The binder covers a patch of exposed β-strands, flanked by loops and helices, on a calcineurin-like phosphoesterase domain-containing protein from Alphaproteobacteria. It is a nanobody, and both chains are numbered sequentially rather than by an antibody scheme. All structures and outcomes here come from computation, not measurement.

Target sequence: MIVAQVSDIHAAPGNDNMSRLARAVSWLAEVKPDAIVVSGDLIDEGWIEGYAEIGSRLNELNCPVLVVPGNSDNRHALSSAFTNRHGQVDNCEAVHFRAEFGTIRLVGLDTSLSGSAAGDVAQHLDWLKQALDLPGAQSTLIFTHHHVVPCGIPPMDAVIAQGREELSAMLTQRSLRPLAISSGHVHRPMSAALAAIPTHICGSICAANPLWFGGPSVPAVNDPPMIMVHRFAADGLVSSHVGV

Starting nanobody: QVQLVESGGGLVQPGGSLRLSCAASGSDFRNIEYGWYRQAPGKQRELVAHINTEGSTNYADSVKGRFTISRDNAKNTVYLQMNSLKPEDTAVYYCNEEGTLAPGGITVYYYGLNSWGQGTQVTVSS

Modelled complex:
């Protein structure tokens, strides 16, 4: 199974991020992923019409599109565009997903908070535990928008997901742990661990942030649009960062 | 535009029976898993029965052996047959979509959307 991850498109009428998404889609058409996960921050500037345009572009790949919101998204408009429940959504408190493909489980945890750029996992841990407790999975990959391990970039760590200690405690108590947690939000390809669980940060479709640790000089940035490819094989999971 | 309309509720004596219906429109019904839920006053909404796309069913322990969920793909309708009703079964009953079978054999479930209809009232009273 091949799962593509696209993150932080930040599309708006005044920017070129839809063109940057098109480069990613063109490359992914050669890979032919079994699913696409969009790990939040699809639009900027309240451009809710962008959800339909993003959806149309991703649907060219002829596979399921699984979405969690980020801090720049409109949760109601996003759910209407991507979840098939659009006609009856009166109140949208979260957009979590679970996807099953044989013994592989993909879990999307909505970490967004109304009125904040920061995230939270703690209020959703009961739901996450129930999703992980369902029988049949041998391999699980968790997606979030907000990163769950401090990345060392001070403005991004100021808006990290809260509740990382509670998340770590719940996951490490399990006999079957997730293979990884893969996030977006930071606009840079990064790797870390939450306890012994691998974590990834998917780079952005939009312009990347500098790798800046708070010093007086800000490094230059020329990163291309970035995506991830998660490949499940008999030997386990291999997650690759791809510049397009 | 997906719409789910619950019907068939009413007032019934203990030990009685009711059959609830959930009419679905604007959906790919054959590829959707459905659940029946109930909410008693002052309580959280709970799942009571589930049916997948192949017709396999699951039940809450409190209703097992008394309730039967079924589906009619020709009519785009889900049913809940409720037998041996008890006063503790008094609630508003809701149907909802649980999961969607997507191309390539992937089943997708979304949560936290709070996409509920008006439901149908069931009252079991002596």
């Amino acid at each position: 199974m091949i799962v593509a991850q696209v993150s932080d498109i930040h599309a708006a009428p005044g920017n070129d991020n839809m063109s940057r998404l098109a480069r990613a889609v063109s490359w992914l058409a050669e890979v032919k992923p079994d699913a696409i996960v969009v790990s939040g921050d699809l639009i900027d500037e309240g451009w809710i019409e962008g959800y339909a345009e993003i959806g149309s572009r991703l649907n060219e790949l002829n596979c399921p599109v699984l979405v969690v919101p980020g801090n720049s998204d409109n949760r109601h408009a996003l759910s209407s565009a991507f979840t098939n429940r659009h006609g009856q959504v009166d109140n949208c408190e979260a957009v979590h997903f679970r996807a099953e493909f044989g013994t592989i489980r993909l879990v999307g945890l909505d970490t967004s908070l109304s009125g904040s750029a920061a995230g939270d996992v703690a209020q959703h841990l009961d739901w996450l535990k129930q999703a992980l407790d369902l029988p049949g999975a041998q391999s699980t990959l968790i997606f979030t928008h907000h990163h769950v391990v401090p990345c060392g970039i001070p403005p991004m760590d100021a808006v990290i997901a809260q509740g990382r200690e509670e998340l770590s405690a719940m996951l490490t108590q399990r006999s079957l742990r997730p293979l990884a947690i893969s996030s977006g939000h930071v606009h840079r390809p990064m790797s870390a661990a939450l306890a012994a669980i691998p974590t990834h940060i998917c780079g952005s479709i939009c312009a990347a942030n500098p790798l800046w640790f708070g010093g007086p000089s800000v490094p230059a940035v020329n990163d291309p649009p970035m995506i991830m490819v998660h490949r499940f094989a008999a030997d386990g999971l291999v997650s690759s960062h791809v510049g397009v | 535009q997906v719409q789910l309309v619950e019907s068939g509720g009413g007032l019934v004596q203990p030990g009685g029976s009711l059959r609830l219906s959930c009419a679905a429109s604007g959906s790919d019904f054959r590829n959707i898993e459905y659940g029946w839920y109930r909410q008693a006053p002052g309580k959280q909404r709970e799942l009571v029965a589930h049916i997948n796309t192949e017709g396999s069913t699951n039940y809450a322990d409190s209703v097992k052996g008394r309730f039967t969920i079924s589906r009619d793909n020709a009519k785009n309708t889900v049913y809940l047959q409720m037998n041996s009703l008890k006063p503790e079964d008094t609630a508003v009953y809701y149907c909802n979509e649980e999961g969607t079978l997507a191309p390539g054999g992937i089943t997708v479930y979304y949560y936290g959307l709070n996409s509920w209809g008006q439901g149908t009232q069931v009252t079991v009273s002596s």

At the start, the binder's CDR3 runs alongside the target strand from His96 to Glu100, joined to it by backbone hydrogen bonds. Each round alters the best design so far, called the baseline. Substituted residues belong to the binder, and the partners they touch belong to the target.

The first round combines Thr107Ile and Tyr111Ser. Thr107 pairs backbones with target Glu100. Tyr111 does so with His96, packs against His96 and Trp127, and hydrogen-bonds to Arg98. Predicted binding is far worse than the baseline's. No reliable pose emerges. Serine seems too small to replace the tyrosine, though either substitution could be responsible.

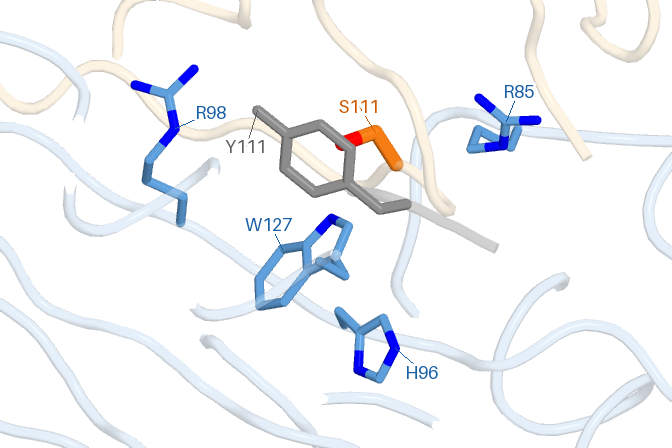
Tyr111Ser near target His96, Arg98 and Trp127, with the old side chain gray, the new one orange and target residues blue. Each close-up shows one of several predicted models, with close polar atoms joined by dashes; the text goes by what most predictions agree on, which may be fewer bonds.

The next round brings Asn96Asp, Gly105Phe and Tyr111Trp. Binder Asn96 has no steady partner, Gly105 grazes target Glu100 and Phe101, and Tyr111 sits against His96, Arg98 and Trp127. Set against the baseline, the variant's computed binding is far inferior. Its placement is uncertain. Tryptophan may fit the tyrosine's site poorly, but its effect is not isolated.

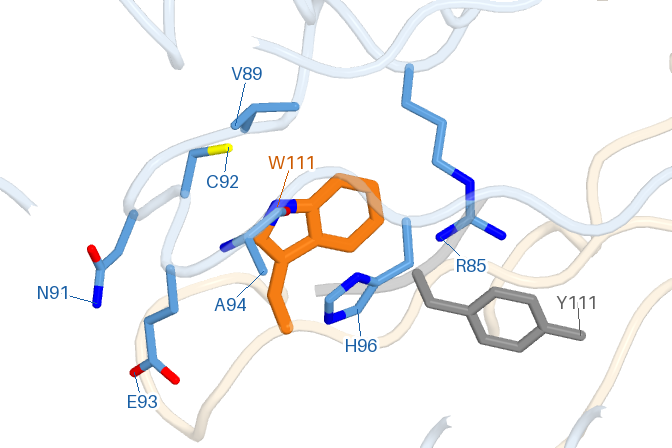
Tyr111Trp, laid onto the earlier pose, near target Glu93, Ala94 and His96.

Gly104Ser, Tyr109Glu and Tyr110Phe follow. Gly104 brushes target Phe101, and Tyr109 pairs with and packs against Arg98. Tyr110 hydrogen-bonds to the Val67 backbone while resting on Thr83, Val95 and Phe97. Together they shift predicted binding sharply for the worse. The model settles on no pose. One possible cause is that phenylalanine lacks the hydroxyl to reach Val67.

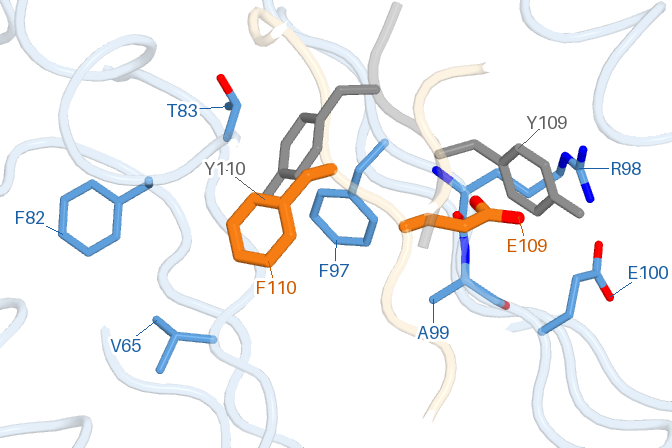
Tyr110Phe and Tyr109Glu, laid onto the earlier pose, near target Thr83, Phe97 and Arg98.

The fourth round introduces Glu54Tyr, Tyr109Ala and Asn114Gln. Glu54, in CDR2, has no steady contact, Tyr109 lies against target Arg98, and Asn114 hydrogen-bonds to Glu93. Predicted affinity rises, and this variant becomes the baseline. Tyr54 finds no steady partner, Ala109 keeps the backbone bond to Arg98, and Gln114 only skims Arg85 and Val89. Elsewhere, binder Glu33 forms a salt bridge with Arg98, while binder His50 and Asn58 meet target Leu134 and Pro135, respectively. Removing the ring at 109 may let the nanobody settle closer, but no single substitution can take the credit.

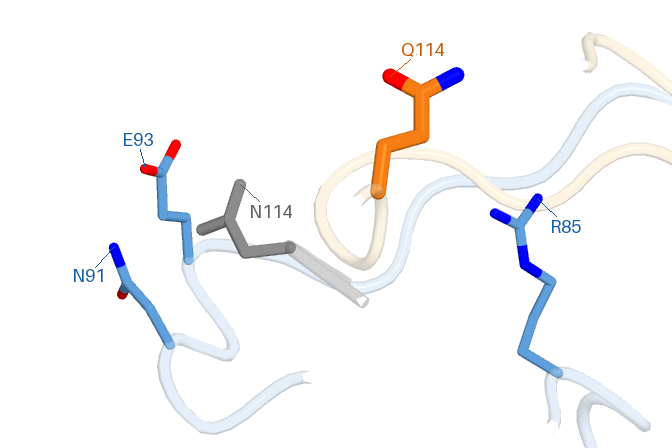
Asn114Gln near target Arg85, Asn91 and Glu93.

Tyr111Phe is then tested alone, removing the hydroxyl from the ring that contacts target His96, Arg98 and Trp127. Modelled binding is greatly reduced. No trustworthy pose remains, which suggests that the hydroxyl's hydrogen bond to Arg98 is important.

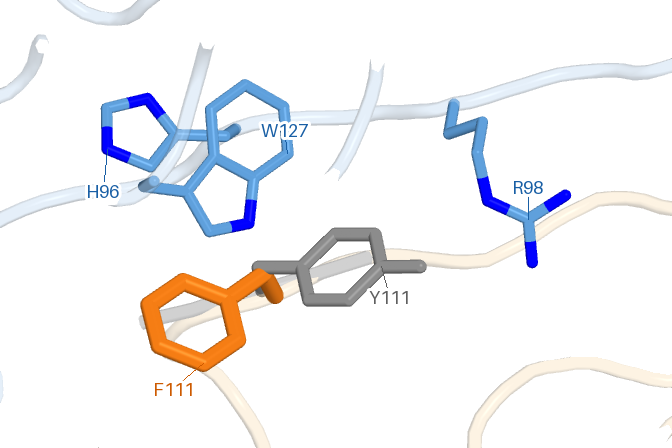
Tyr111Phe beside target His96, Arg98 and Trp127.

Tyr111Ile puts a branched aliphatic side chain among the same partners. Against the baseline, it loses heavily on predicted affinity. The pose is again unresolved. Taken with phenylalanine, this implies that a hydrophobic side chain alone does not satisfy the site.

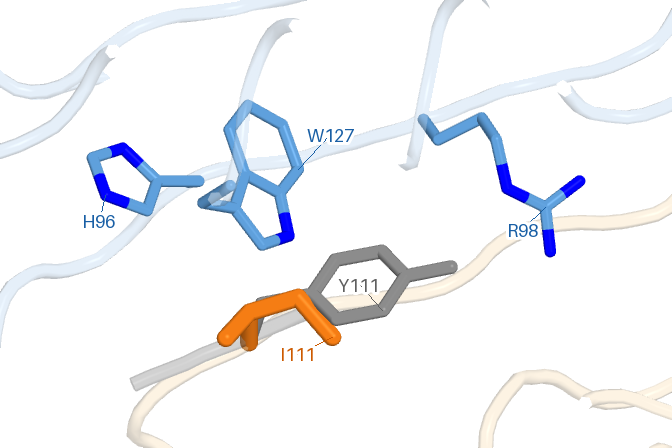
Tyr111Ile beside target His96, Arg98 and Trp127.

The seventh round makes Asn58Trp in CDR2, where asparagine packs against target Pro135. Predicted binding is far better than the baseline's, and the substitution is kept. Trp58 spreads over Gln130, Asp133 and Leu134, and binder Leu47 also reaches Gln130, although binder Gly112 loses its backbone bond to Glu93. The broad indole probably buries much more of this helix end and loop than asparagine can.

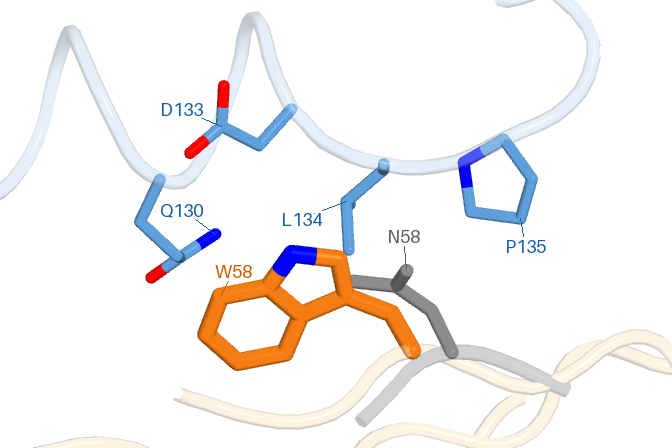
Asn58Trp beside target Gln130, Asp133, Leu134 and Pro135.

Next come Gly105Lys, Tyr110Ile and Gly112His. Gly105 lightly touches target Glu100, and Gly112 lightly touches Glu93 and Ala94. Tyr110 bonds to Val67 and packs against Thr83, Val95 and Phe97. Compared with the baseline, computed binding proves far inferior. No dependable pose is found. Losing the tyrosine's ring and hydroxyl could explain this, as could crowding where a glycine stood.

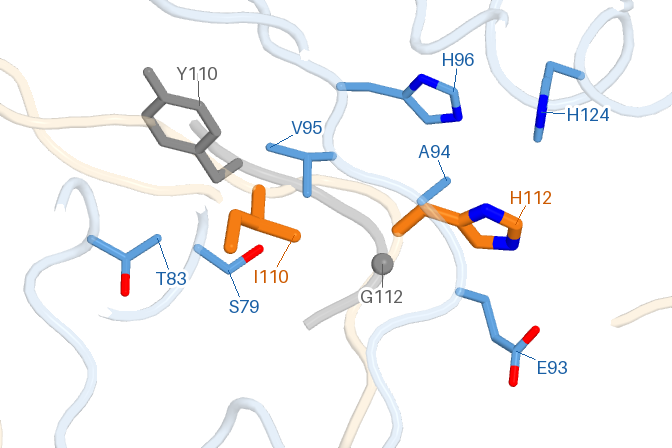
Tyr110Ile and Gly112His near target Thr83, Glu93, Ala94 and Val95.

The ninth round joins Ile106Val, Ala109Ile and Leu113Ile. Ile106 rests on target Pro64 and Phe101, Ala109 pairs with and now packs against Arg98, and Leu113 contacts Ser79, Arg85 and Val95. The set shifts predicted binding strongly in the unfavorable direction. Val106 and Ile109 keep the same partners, whereas Ile113 trades Arg85 and Val95 for Thr83 and Val89. Binder Glu98 and Tyr110 even gain hydrogen bonds, to target Arg98 and Val65. Isoleucine's shape may suit position 113 poorly, but the contacts do not clearly explain so large a drop.

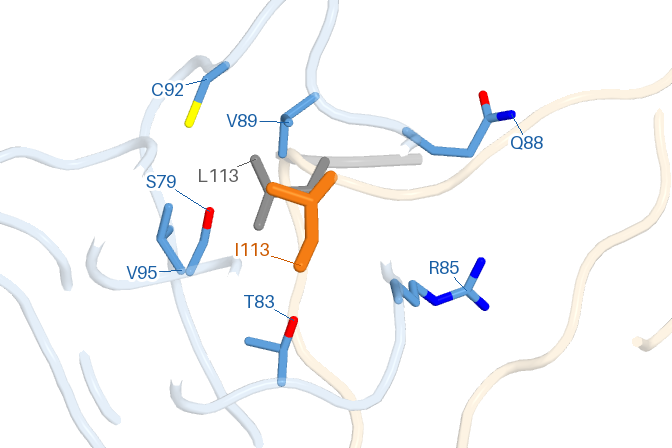
Leu113Ile among target Ser79, Thr83, Arg85, Val89 and Val95.

Glu33Arg, Ile106Gln and Gly112Leu are tried together. Glu33, in CDR1, forms the salt bridge with target Arg98, Ile106 covers Pro64 and Phe101, and Gly112 grazes Glu93 and Ala94. Predicted affinity falls steeply. The binder cannot be placed with confidence. Repulsion between Arg33 and target Arg98 is a plausible contributor.

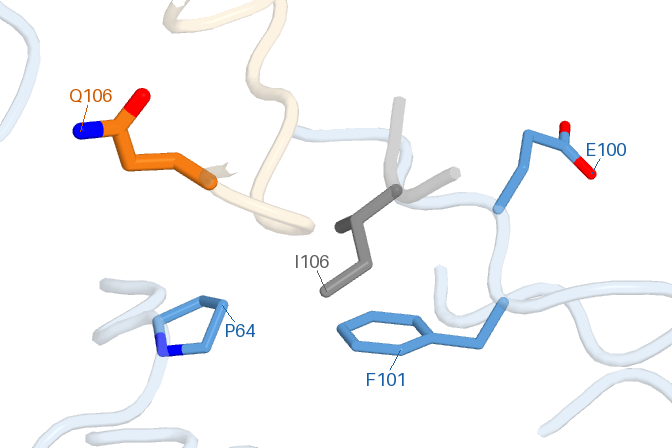
Ile106Gln, laid onto the earlier pose, near target Pro64, Glu100 and Phe101.

The eleventh round pairs Ala102Leu with Ile106Asp. Ala102 has no steady contact in this baseline, while Ile106 packs against target Pro64 and Phe101. Modelled binding is enhanced, and both are carried forward. Leu102 now covers Pro64, and Asp106 stays against Phe101. Binder Gly112 regains backbone bonds to Glu93 and Ala94, while Trp58 leaves Gln130. Leucine may take over the nonpolar packing on Pro64, letting position 106 be polar, though the two effects are not separated.

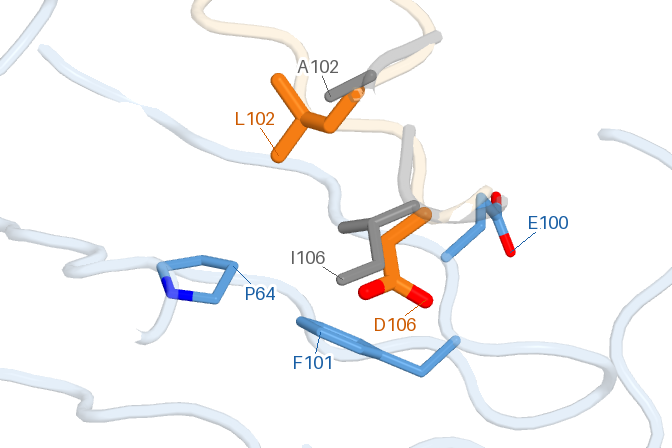
Ile106Asp and Ala102Leu near target Pro64, Glu100 and Phe101.

Gly99Ala and Leu113Arg come next. Gly99 skims target Arg98, and Leu113 nestles among Ser79, Thr83, Arg85, Cys92 and Val95. The variant loses to the baseline on predicted affinity by a wide margin. Ala99 still only skims Arg98, while Arg113 merely brushes the loop from Gln88 to Ala94. Other contacts shift, with binder Tyr110 leaving Val95 and Ala109 no longer packing on Arg98. A long, charged side chain probably cannot fill the leucine's pocket, especially beside Arg85.

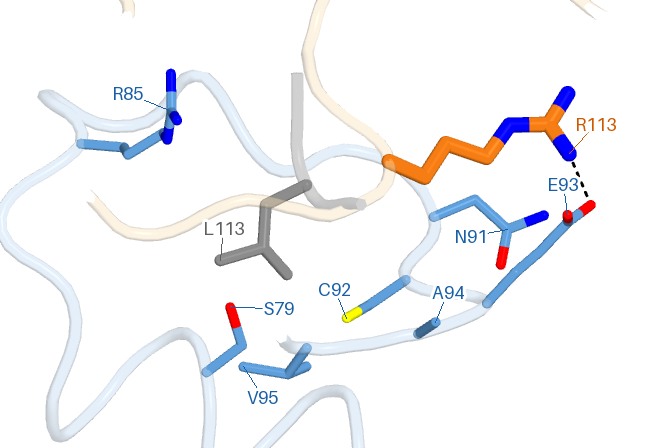
Leu113Arg near target Ser79, Arg85, Cys92 and Val95.

Another round combines Gly99Tyr, Val108Leu and Ala109Gly. Gly99 is just in touch with target Arg98, Val108 packs against Leu66, and Ala109 pairs with and packs against Arg98. Predicted binding is much worse than the baseline's. No convincing pose results. Glycine may loosen the paired strand, or the larger side chains may crowd it.

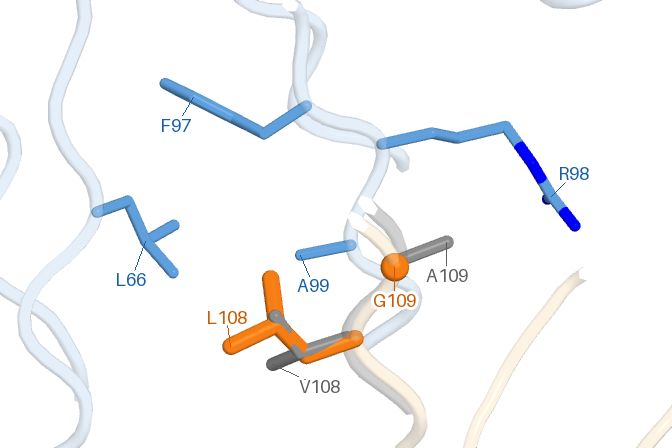
Val108Leu and Ala109Gly near target Leu66, Phe97 and Arg98.

The fourteenth round makes Asp106Glu and Thr107Pro. Asp106 lies on target Phe101, and Thr107 both pairs with and packs against Glu100. Beside the baseline, computed binding is far inferior. The pose is undetermined. Proline has no backbone NH and fits β-strands badly, making it the likelier cause.

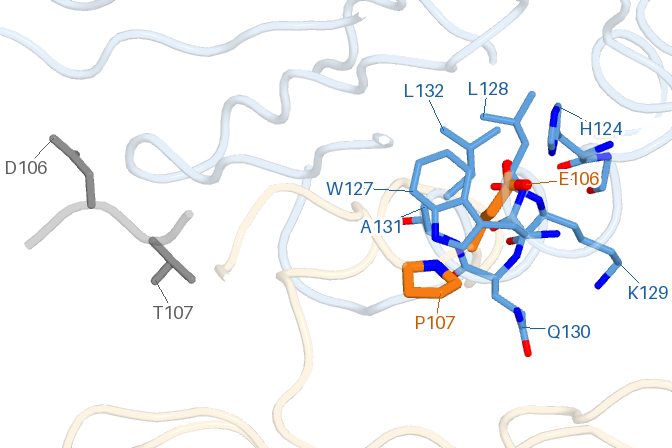
Thr107Pro and Asp106Glu, laid onto the earlier pose, with target residues His124, Leu125 and Trp127 to Leu132.

Trp58Asn is then combined with Thr107Ile. Trp58 covers target Asp133, Leu134 and Pro135, and Thr107 lies along Glu100. The pair moves predicted binding far downward. Asn58 retains Leu134 and Pro135 but loses Asp133, while Ile107 keeps the threonine's contacts. Given the seventh round, loss of the indole is the probable cause.

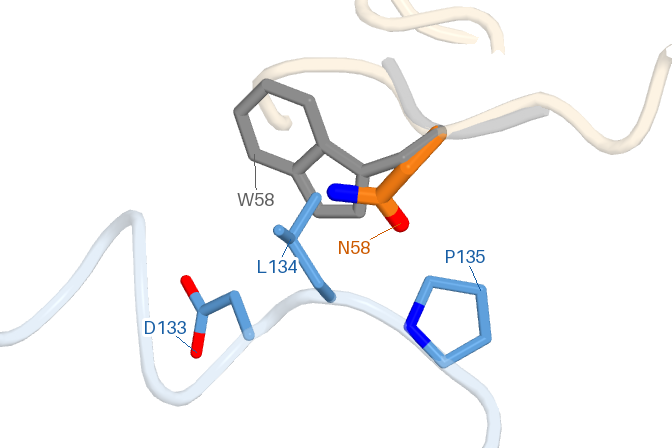
Trp58Asn beside target Asp133, Leu134 and Pro135.

The best design is therefore that of the eleventh round, carrying Glu54Tyr, Asn58Trp, Ala102Leu, Ile106Asp, Tyr109Ala and Asn114Gln. Its interface is modelled with confidence, and it is predicted to bind far better than the starting nanobody.

Final sequence: QVQLVESGGGLVQPGGSLRLSCAASGSDFRNIEYGWYRQAPGKQRELVAHINTYGSTWYADSVKGRFTISRDNAKNTVYLQMNSLKPEDTAVYYCNEEGTLLPGGDTVAYYGLQSWGQGTQVTVSS

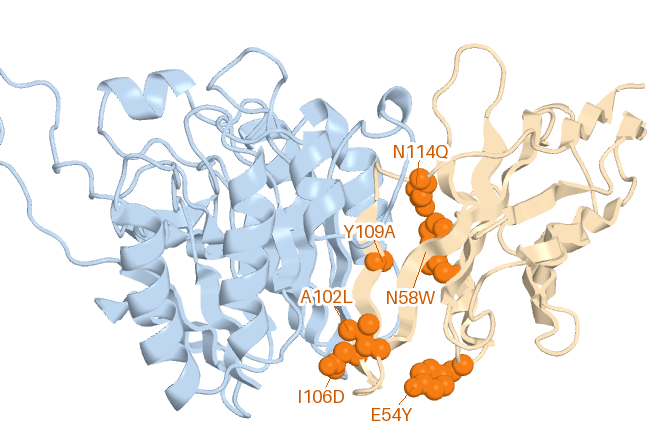
The final complex, with the target pale blue, the binder pale orange and side chains that differ from the start as orange spheres.

The predictions favor a CDR3 whose backbone pairs with the target through binder positions 107, 109, 111 and 112. The clearest side-chain preferences are tyrosine at 111, with its ring on target Trp127 and a hydrogen bond to Arg98, and tryptophan at 58, spanning target Asp133 to Pro135. Evidence from combined substitutions also favors tyrosine at 110 against target Val95 and Phe97, leucine in the pocket at 113, and an acid at 33 facing Arg98. The same evidence supports alanine at 109, valine at 108 on Leu66, and leucine at 102 on Pro64, accompanied by aspartate at 106. The predictions argue against removing the hydroxyl at 111 and, more tentatively, against proline in the paired strand, bulk in place of binder Gly112, and positive charge near target Arg85 or Arg98.